Designing a minibinder for phage tail assembly chaperone G from Terribacillus

Target sequence: MALTLKLTLTDDKGKQKEKLYTINKVKAVFLRKALEQDMRIDYTEMKLEVVDELVGFCVDVFGHQFSADEFYEGLNTDELFQTVGRIKAYCRGVQGITEANPPAADEEFEENKDTEPVGK

Starting design: NEVEEVLREFKRKIERIAESGKDDEEIVEEIYEAYKETVKEFAKKSKNPAEIKYVTALMTLMVMKVLVMRGISADLWEYFFAKLNQ

Structure prediction before any mutation:
């Protein structure tokens, strides 16, 4: 199962463009790294160095098709950690994850589905 | 602050559930219910959609950590994420 990530990047002329990146397989080294991070990282306190490490992990998983700077630029702040989490889940073999980006489109569900922005 | 307090309280709750001695399926179901309840309660305190998304994303990372540390199977992971995406 392939995983796709969308980054909205700004070109030299200030115009926003969407870029799609895809991976098909995850090497075991990334599963190992994801496990080590979960053993060590306290997610209740997200210092910059921890965030940088998590972003670097995502860049590594995608084979450096984009840089950390592009990852930070291409995602809204409220998407960043959801995207990291979905990438980690994919690395652990969770099925059904085909997009790293959290669901942003309206779905036909009627209640407190998290949407952009989060509403009640 | 309120965000840190909610995250710490949620962490304690899911760790307690994971250490309860219950079946893996029951652990996952109870963690999901705790997740929903915590989000619902935090949303009463915060009307900032970006803050709510931030808290829920970190809570998802915390759940992932707990399930991994307990060796919960990939099938149960898929169940949890499917419910989150509903």
């Amino acid at each position: 199962m392939a995983l796709t990530l969308k980054l909205t990047l700004t070109d030299d002329k200030g115009k926003q463009k969407e870029k799609l990146y895809t991976i098909n397989k995850v090497k075991a080294v990334f599963l190992r790294k994801a496990l080590e991070q979960d053993m060590r990282i306290d997610y209740t306190e997200m210092k910059l160095e921890v965030v940088d490490e998590l972003v670097g992990f995502c860049v590594d998983v995608f084979g450096h098709q984009f840089s950390a700077d592009e990852f930070y630029e291409g995602l809204n702040t409220d998407e960043l950690f959801q995207t990291v989490g979905r990438i980690k889940a994919y690395c652990r073999g969770v099925q059904g994850i085909t997009e790293a980006n959290p669901p942003a489109a309206d779905e036909e569900f009627e209640e407190n589905k998290d949407t952009e922005p989060v509403g009640k | 602050n309120e965000v840190e307090e909610v995250l710490r309280e949620f962490k304690r709750k899911i760790e307690r559930i994971a250490e309860s001695g219950k079946d893996d399926e029951e652990i996952v179901e109870e963690i999901y219910e705790a997740y929903k309840e915590t989000v619902k309660e935090f949303a009463k305190k915060s009307k900032n959609p970006a803050e709510i998304k931030y808290v829920t994303a970190l809570m998802t990372l915390m759940v992932m950590k707990v399930l991994v540390m307990r060796g919960i199977s990939a099938d149960l992971w898929e169940y949890f994420f499917a419910k989150l995406n509903q």

All structures and binding outcomes here come from computed predictions, and none has been measured.

1. How does L7N affect the binder compared with the starting design? It is predicted to bind less well. Leu7, in the binder's first helix, packs against Thr44 in a target loop. With asparagine there, the binder cannot be placed reliably on the target. A polar amide may be a poor substitute for leucine's hydrophobic surface, but there are no dependable new contacts to confirm this. The starting design stays.

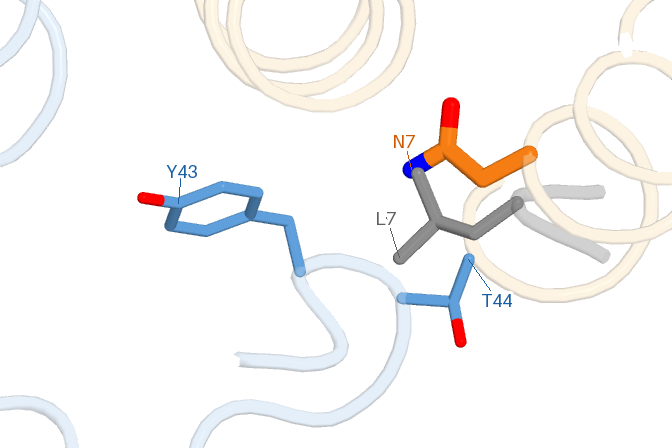
L7N is shown with the old side chain in gray, the new one in orange, and the target's Tyr43 and Thr44 in blue. In every panel, a dashed line is a polar contact in that particular model; a bond that most other predictions lack is treated as absent in the text.

2. Would A74V hurt how the binder sticks to the target? No, it is predicted to help. Ala74, in the binder's fourth helix, has no consistent contact, whereas valine just reaches the target's Arg92, Gly93 and Val94. The binder shifts, its Lys65 gains a hydrogen bond to the backbone of target Met39, and its Glu78 settles against target Val94. The benefit may owe as much to this repositioning as to the added hydrophobic surface. A74V is carried forward.

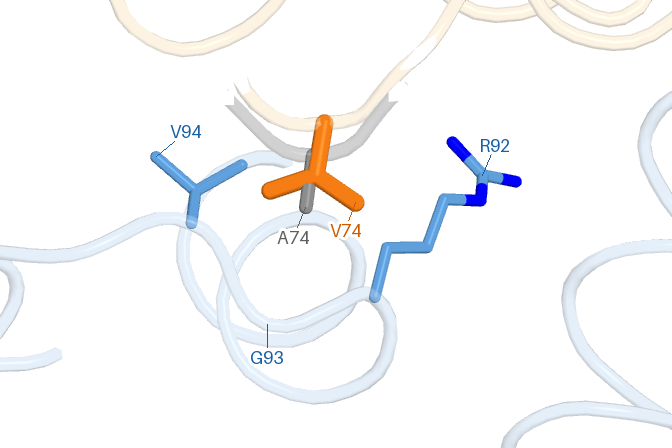
A74V is shown with the target's Arg92, Gly93 and Val94.

3. Does F81Y impair binding? Yes, binding is predicted to weaken. The binder's Phe81, in the fourth helix, rests on target Ala89, but tyrosine finds no lasting partner. As the binder moves, its Met64 leaves target Lys88 and Ala89, and its Lys65 loses the bond to target Met39. The added hydroxyl probably fits poorly against this nonpolar spot, and phenylalanine stays.

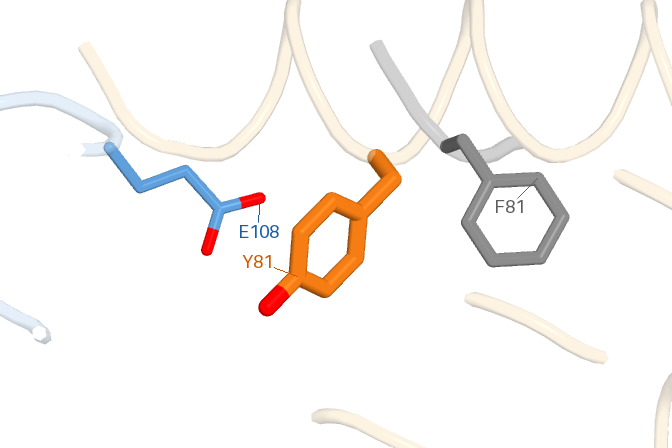
F81Y is shown near the target's Glu108, with the old binder laid onto the new pose.

4. How does A50I compare with the best design so far? It is expected to bind less well. Ala50, in the binder's third helix, grazes target Asp78, and isoleucine does not keep even that contact. The binder shifts, separating its Ala57 from target Gln82 and its Met64 from target Lys88, and breaking its Lys65 bond to target Met39. A bulky hydrophobic group may be awkward beside a carboxylate. The change is dropped.

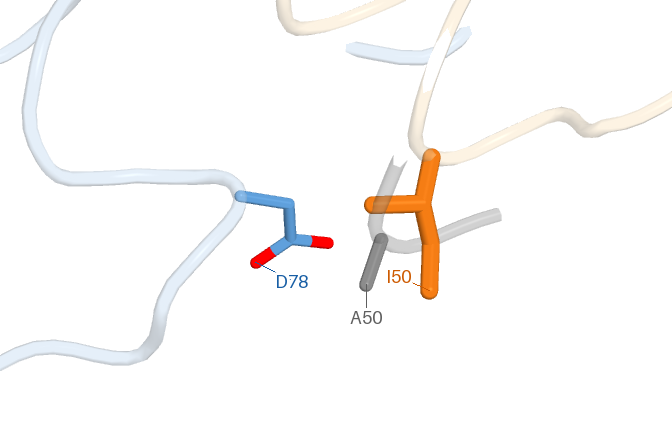
A50I is shown with the target's Asp78.

5. Would A57G weaken the binder's grip? No, it is predicted to help a great deal. Ala57, in the binder's third helix, packs against the target's Phe81 and Gln82, which glycine only brushes. The binder moves and gains contacts elsewhere: its Tyr54 meets target Thr77, its Ile72 backbone hydrogen-bonds to target Arg92, and its own Phe81 reaches target Ile97. Glycine usually costs a helix some stability, but losing the methyl group here seems to let the surfaces fit together better. A57G joins A74V in the best design so far.

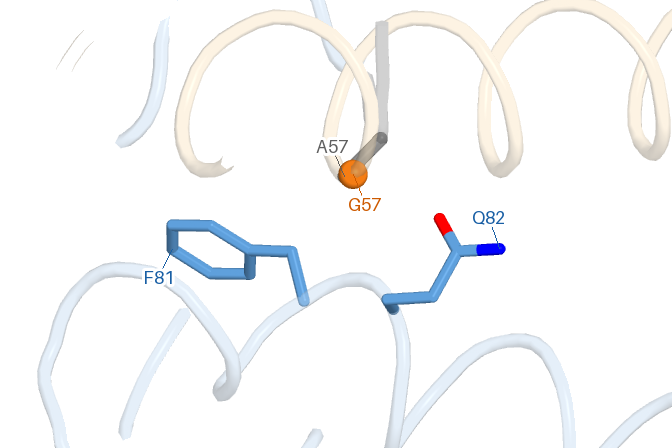
A57G is shown with the target's Phe81 and Gln82.

6. Does F81W impair binding? Yes, the prediction is for weaker binding. The binder's Phe81 now lies against target Ala89 and Ile97. Tryptophan keeps both and spreads onto target Gly85, Arg86 and Val94, but the bond between binder Ile72 and target Arg92 disappears. The larger ring may disturb the fit nearby, so touching more of the target need not be an advantage. Phenylalanine is retained.

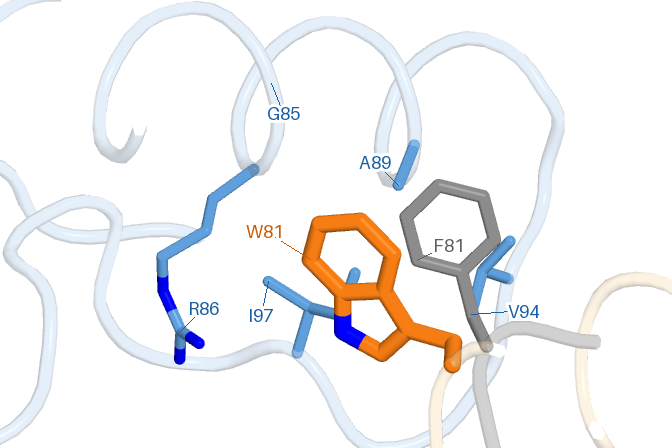
F81W is shown with the target's Gly85, Arg86, Ala89, Val94 and Ile97.

7. How does F81I fare against the best design so far? Its predicted binding is far weaker. Isoleucine at this binder position loses hold of target Ala89 and Ile97, and the binder shifts. Its Val68 trades target Asp38 for Arg92, its Tyr54 leaves target Thr77, and its Ile72 loses the hydrogen bond. Together with tyrosine and tryptophan, this suggests that the site needs phenylalanine's particular size and flat, nonpolar shape. The change is discarded.

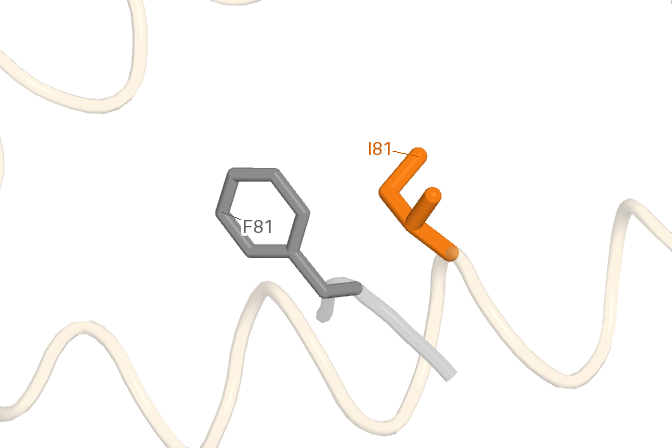
F81I is shown with the old binder laid onto the new pose and no target residue close enough to draw.

8. Would V68Y hurt binding? Yes, it is predicted to hurt badly. Val68, in the binder's third helix, sits against target Leu35 and Asp38, and tyrosine keeps only Leu35. Binder Phe81 also loses target Ile97, while binder Glu4 comes close to the similarly charged target Glu45. The ring is probably too large for a space that suits a compact side chain, so valine stays.

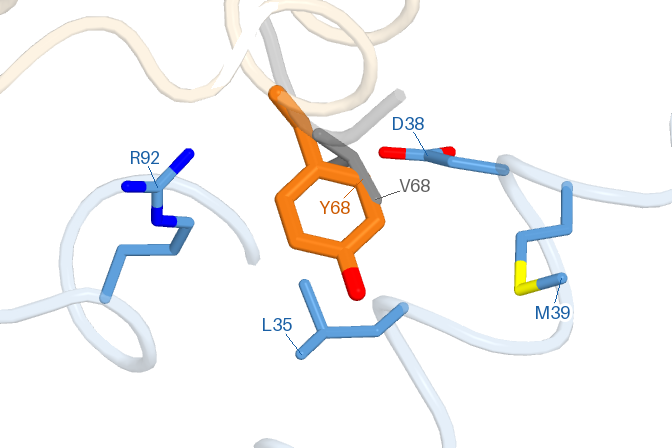
V68Y is shown with the target's Leu35, Asp38, Met39 and Arg92.

9. Does W77Q impair binding? Yes, modelled binding is weaker. Trp77, in the binder's fourth helix, lies against target Arg92 and Val94. Glutamine replaces that packing with a hydrogen bond to Arg92, while binder Ile72 loses its own bond to that arginine and binder Val68 moves from target Asp38 to Arg92. An aromatic face can cover both arginine and valine, which the small amide apparently cannot make up for. Tryptophan remains.

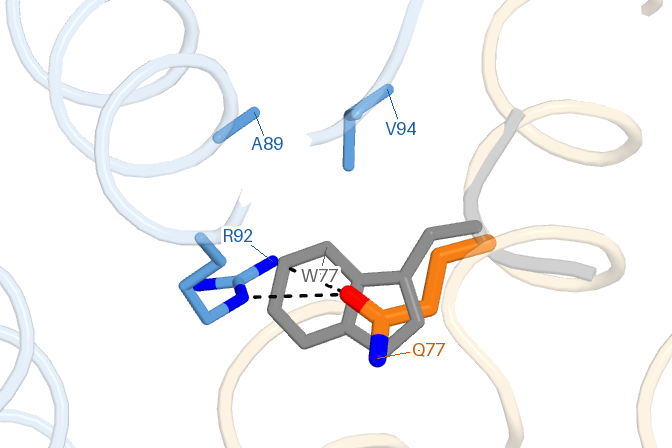
W77Q is shown with the target's Ala89, Arg92 and Val94.

10. What does L58D do relative to the best design so far? It is predicted to weaken binding severely. Leu58, in the binder's third helix, nestles against the target's Met46 and Phe81. With aspartate, the prediction settles on no trustworthy arrangement of the two proteins. The likely cause is the cost of stripping water from a charge and pressing it against a hydrophobic patch. The change is set aside.

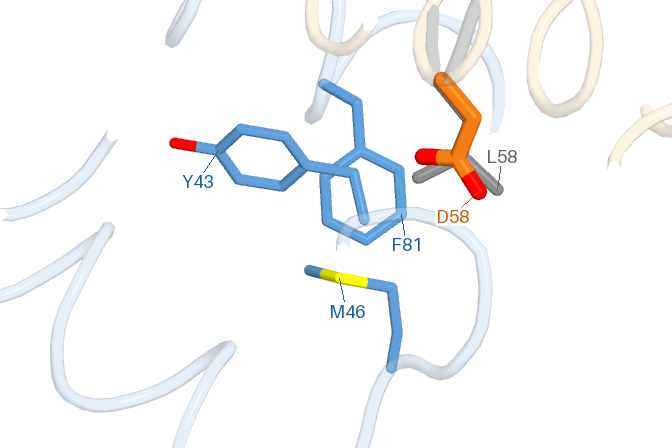
L58D is shown with the target's Tyr43, Met46 and Phe81, with the variant laid onto the earlier design's pose.

11. Would L61Q loosen the binder's hold? Yes, it is predicted to loosen it greatly. Leu61, about a turn further along the same helix, packs against the target's Tyr43, Phe81 and Val84. Glutamine keeps Tyr43 and hydrogen-bonds to the backbone of target Phe81, but gives up the remaining packing, and binder Ile72 loses its bond to target Arg92. The new polar contact seems poor compensation in such hydrophobic surroundings. Leucine is kept.

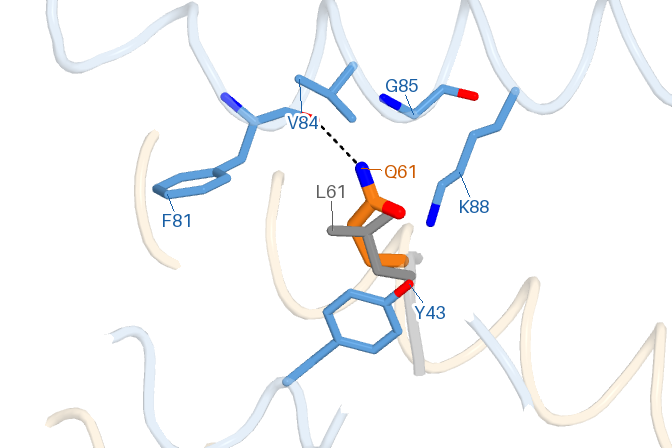
L61Q is shown with the target's Tyr43, Phe81, Val84, Gly85 and Lys88.

12. Does K65G impair binding? Yes, binding is expected to fall sharply. Lys65, in the binder's third helix, hydrogen-bonds to the backbone of target Asp38, Met39 and Ile41 and lies along target Tyr43. Glycine merely grazes Asp38. The binder shifts, its Ile72 parting from target Arg92 and its Phe81 from target Ile97. Lysine's charged tip probably anchors the binder among backbone carbonyl oxygens, and it stays.

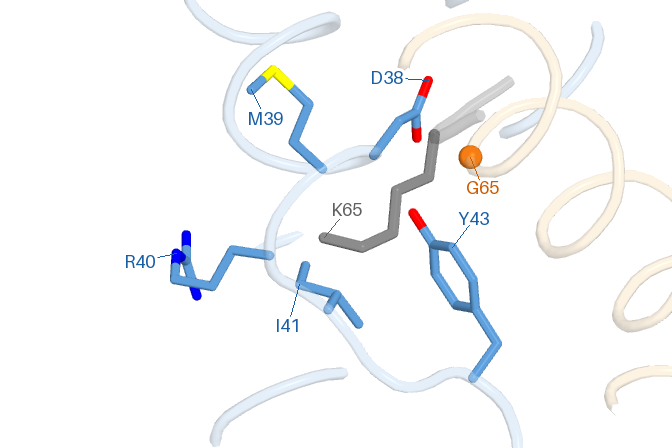
K65G is shown with the target's Asp38, Met39, Arg40, Ile41 and Tyr43.

13. How does L58I compare with the best design so far? It is predicted to bind better. Isoleucine keeps leucine's packing against the target's Met46 and Phe81 and adds target Tyr43, although binder Leu7 no longer rests on target Thr44. Unlike aspartate, it preserves the hydrophobic character of the position, and its different branching seems to fill the patch better. L58I is carried forward with A74V and A57G.

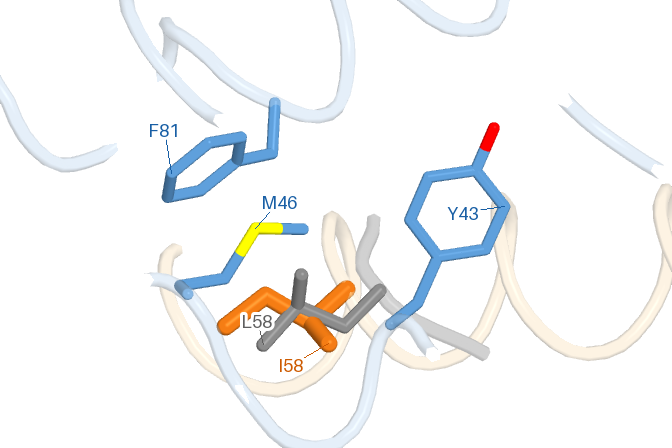
L58I is shown with the target's Tyr43, Met46 and Phe81.

14. Would W77Q hurt now that the binder carries Ile58? Yes, it is again predicted to hurt. Glutamine once more swaps tryptophan's packing on target Arg92 and Val94 for a hydrogen bond to Arg92. Binder Val68 loses target Asp38, and binder Val74 loses target Gly93. The same result in both designs supports the idea that the broad ring matters here, and the change is dropped.

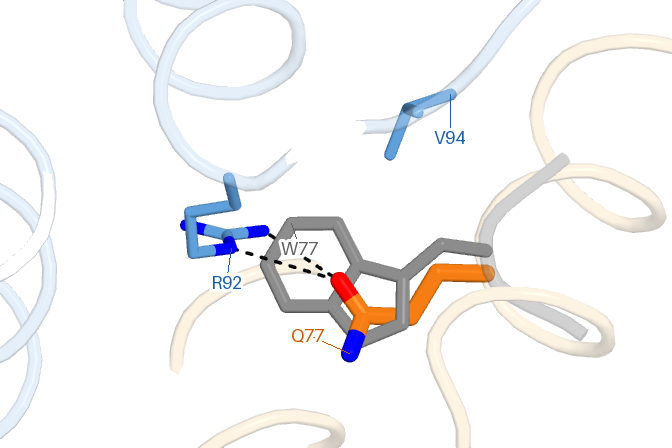
W77Q is shown with the target's Arg92 and Val94.

15. Does G57R impair binding? Yes, the predicted loss is large. The binder's Gly57 only skims the target's Phe81 and Gln82, and with arginine no credible binding arrangement emerges. Since even alanine does worse than glycine here, a long, charged side chain probably has no room between the helices. Glycine stays.

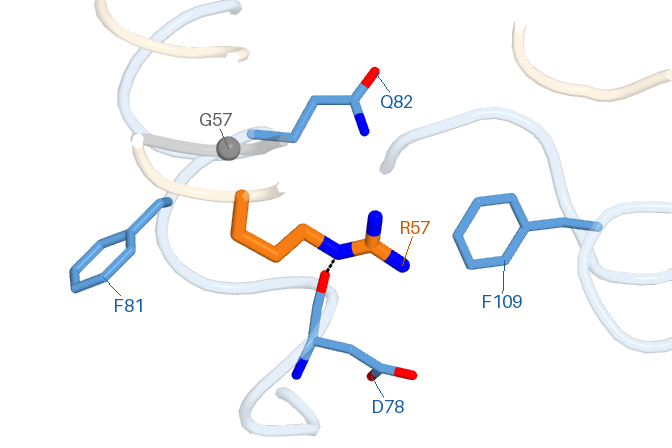
G57R is shown with the target's Asp78, Phe81, Gln82 and Phe109.

16. How does Q86K measure up to the best design so far? Its computed binding is much weaker. Gln86, at the binder's C-terminal end, lightly touches target Glu108. Lysine might seem a natural partner for glutamate, but it forms no stable contact, and binder Val74 loses target Gly93. These small differences do not explain so large a drop. Glutamine is kept.

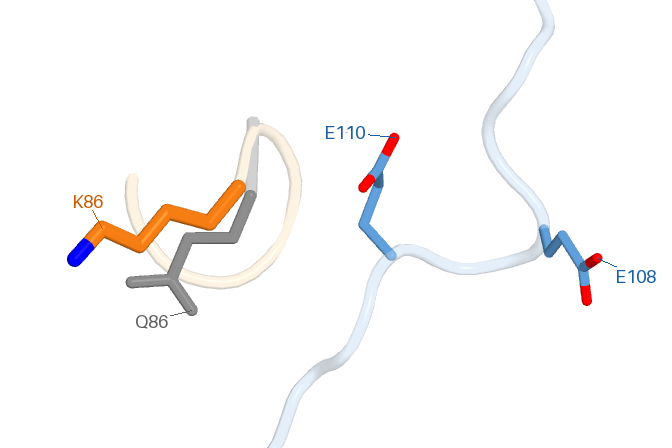
Q86K is shown with the target's Glu108 and Glu110.

17. Would K65D hurt how the binder sticks? Yes, it is predicted to do serious harm. Aspartate loses the binder lysine's hydrogen bonds to the backbone of target Asp38, Met39 and Ile41, along with its packing on target Asp38 and Tyr43. It also puts a negative charge near Asp38, and the binder adopts a different pose. As with glycine, the anchor is gone, and repulsion probably compounds the loss. Lysine remains.

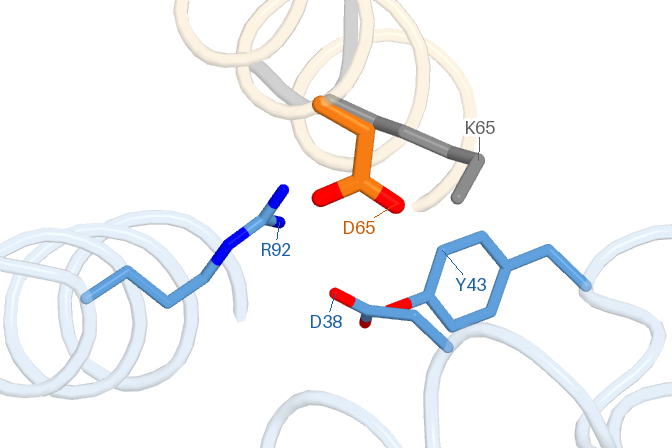
K65D is shown with the target's Asp38, Tyr43 and Arg92, with the old binder laid onto the new pose.

The best design overall comes from round 13 and carries A57G, L58I and A74V. It is predicted to bind far better than the starting design, with a confidently modelled interface.

Final design: NEVEEVLREFKRKIERIAESGKDDEEIVEEIYEAYKETVKEFAKKSKNPAEIKYVTGIMTLMVMKVLVMRGISVDLWEYFFAKLNQ

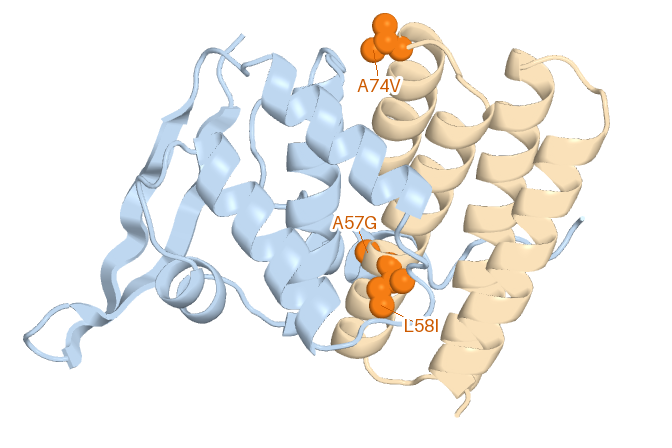
The final complex is shown with the target in pale blue, the binder in pale orange, and the side chains that differ from the start as orange spheres.

The predictions favor a binder whose third helix fits closely against the target's hydrophobic patch of Tyr43, Met46 and Phe81. On the binder, that means isoleucine at position 58, leucine at 61, and glycine at 57, where extra bulk appears to obstruct the fit. Binder Lys65 supplies a long, positive side chain that bonds to the target's backbone at Asp38, Met39 and Ile41, while compact Val68 suits target Leu35 and Asp38.

In the binder's fourth helix, the predictions favor valine at 74 beside target Gly93 and Val94, tryptophan at 77 across target Arg92 and Val94, and phenylalanine at 81 against target Ala89, Val94 and Ile97. At the edges, the binder's Leu7, Ala50 and Gln86 each fare better than the one alternative tried.

The predictions disfavor polar or charged groups in the hydrophobic patch, removing or reversing the charge at binder position 65, and larger side chains at binder positions 50, 57, 68 and 81. They also discourage trading broad packing for a lone hydrogen bond, as glutamine does at binder positions 61 and 77.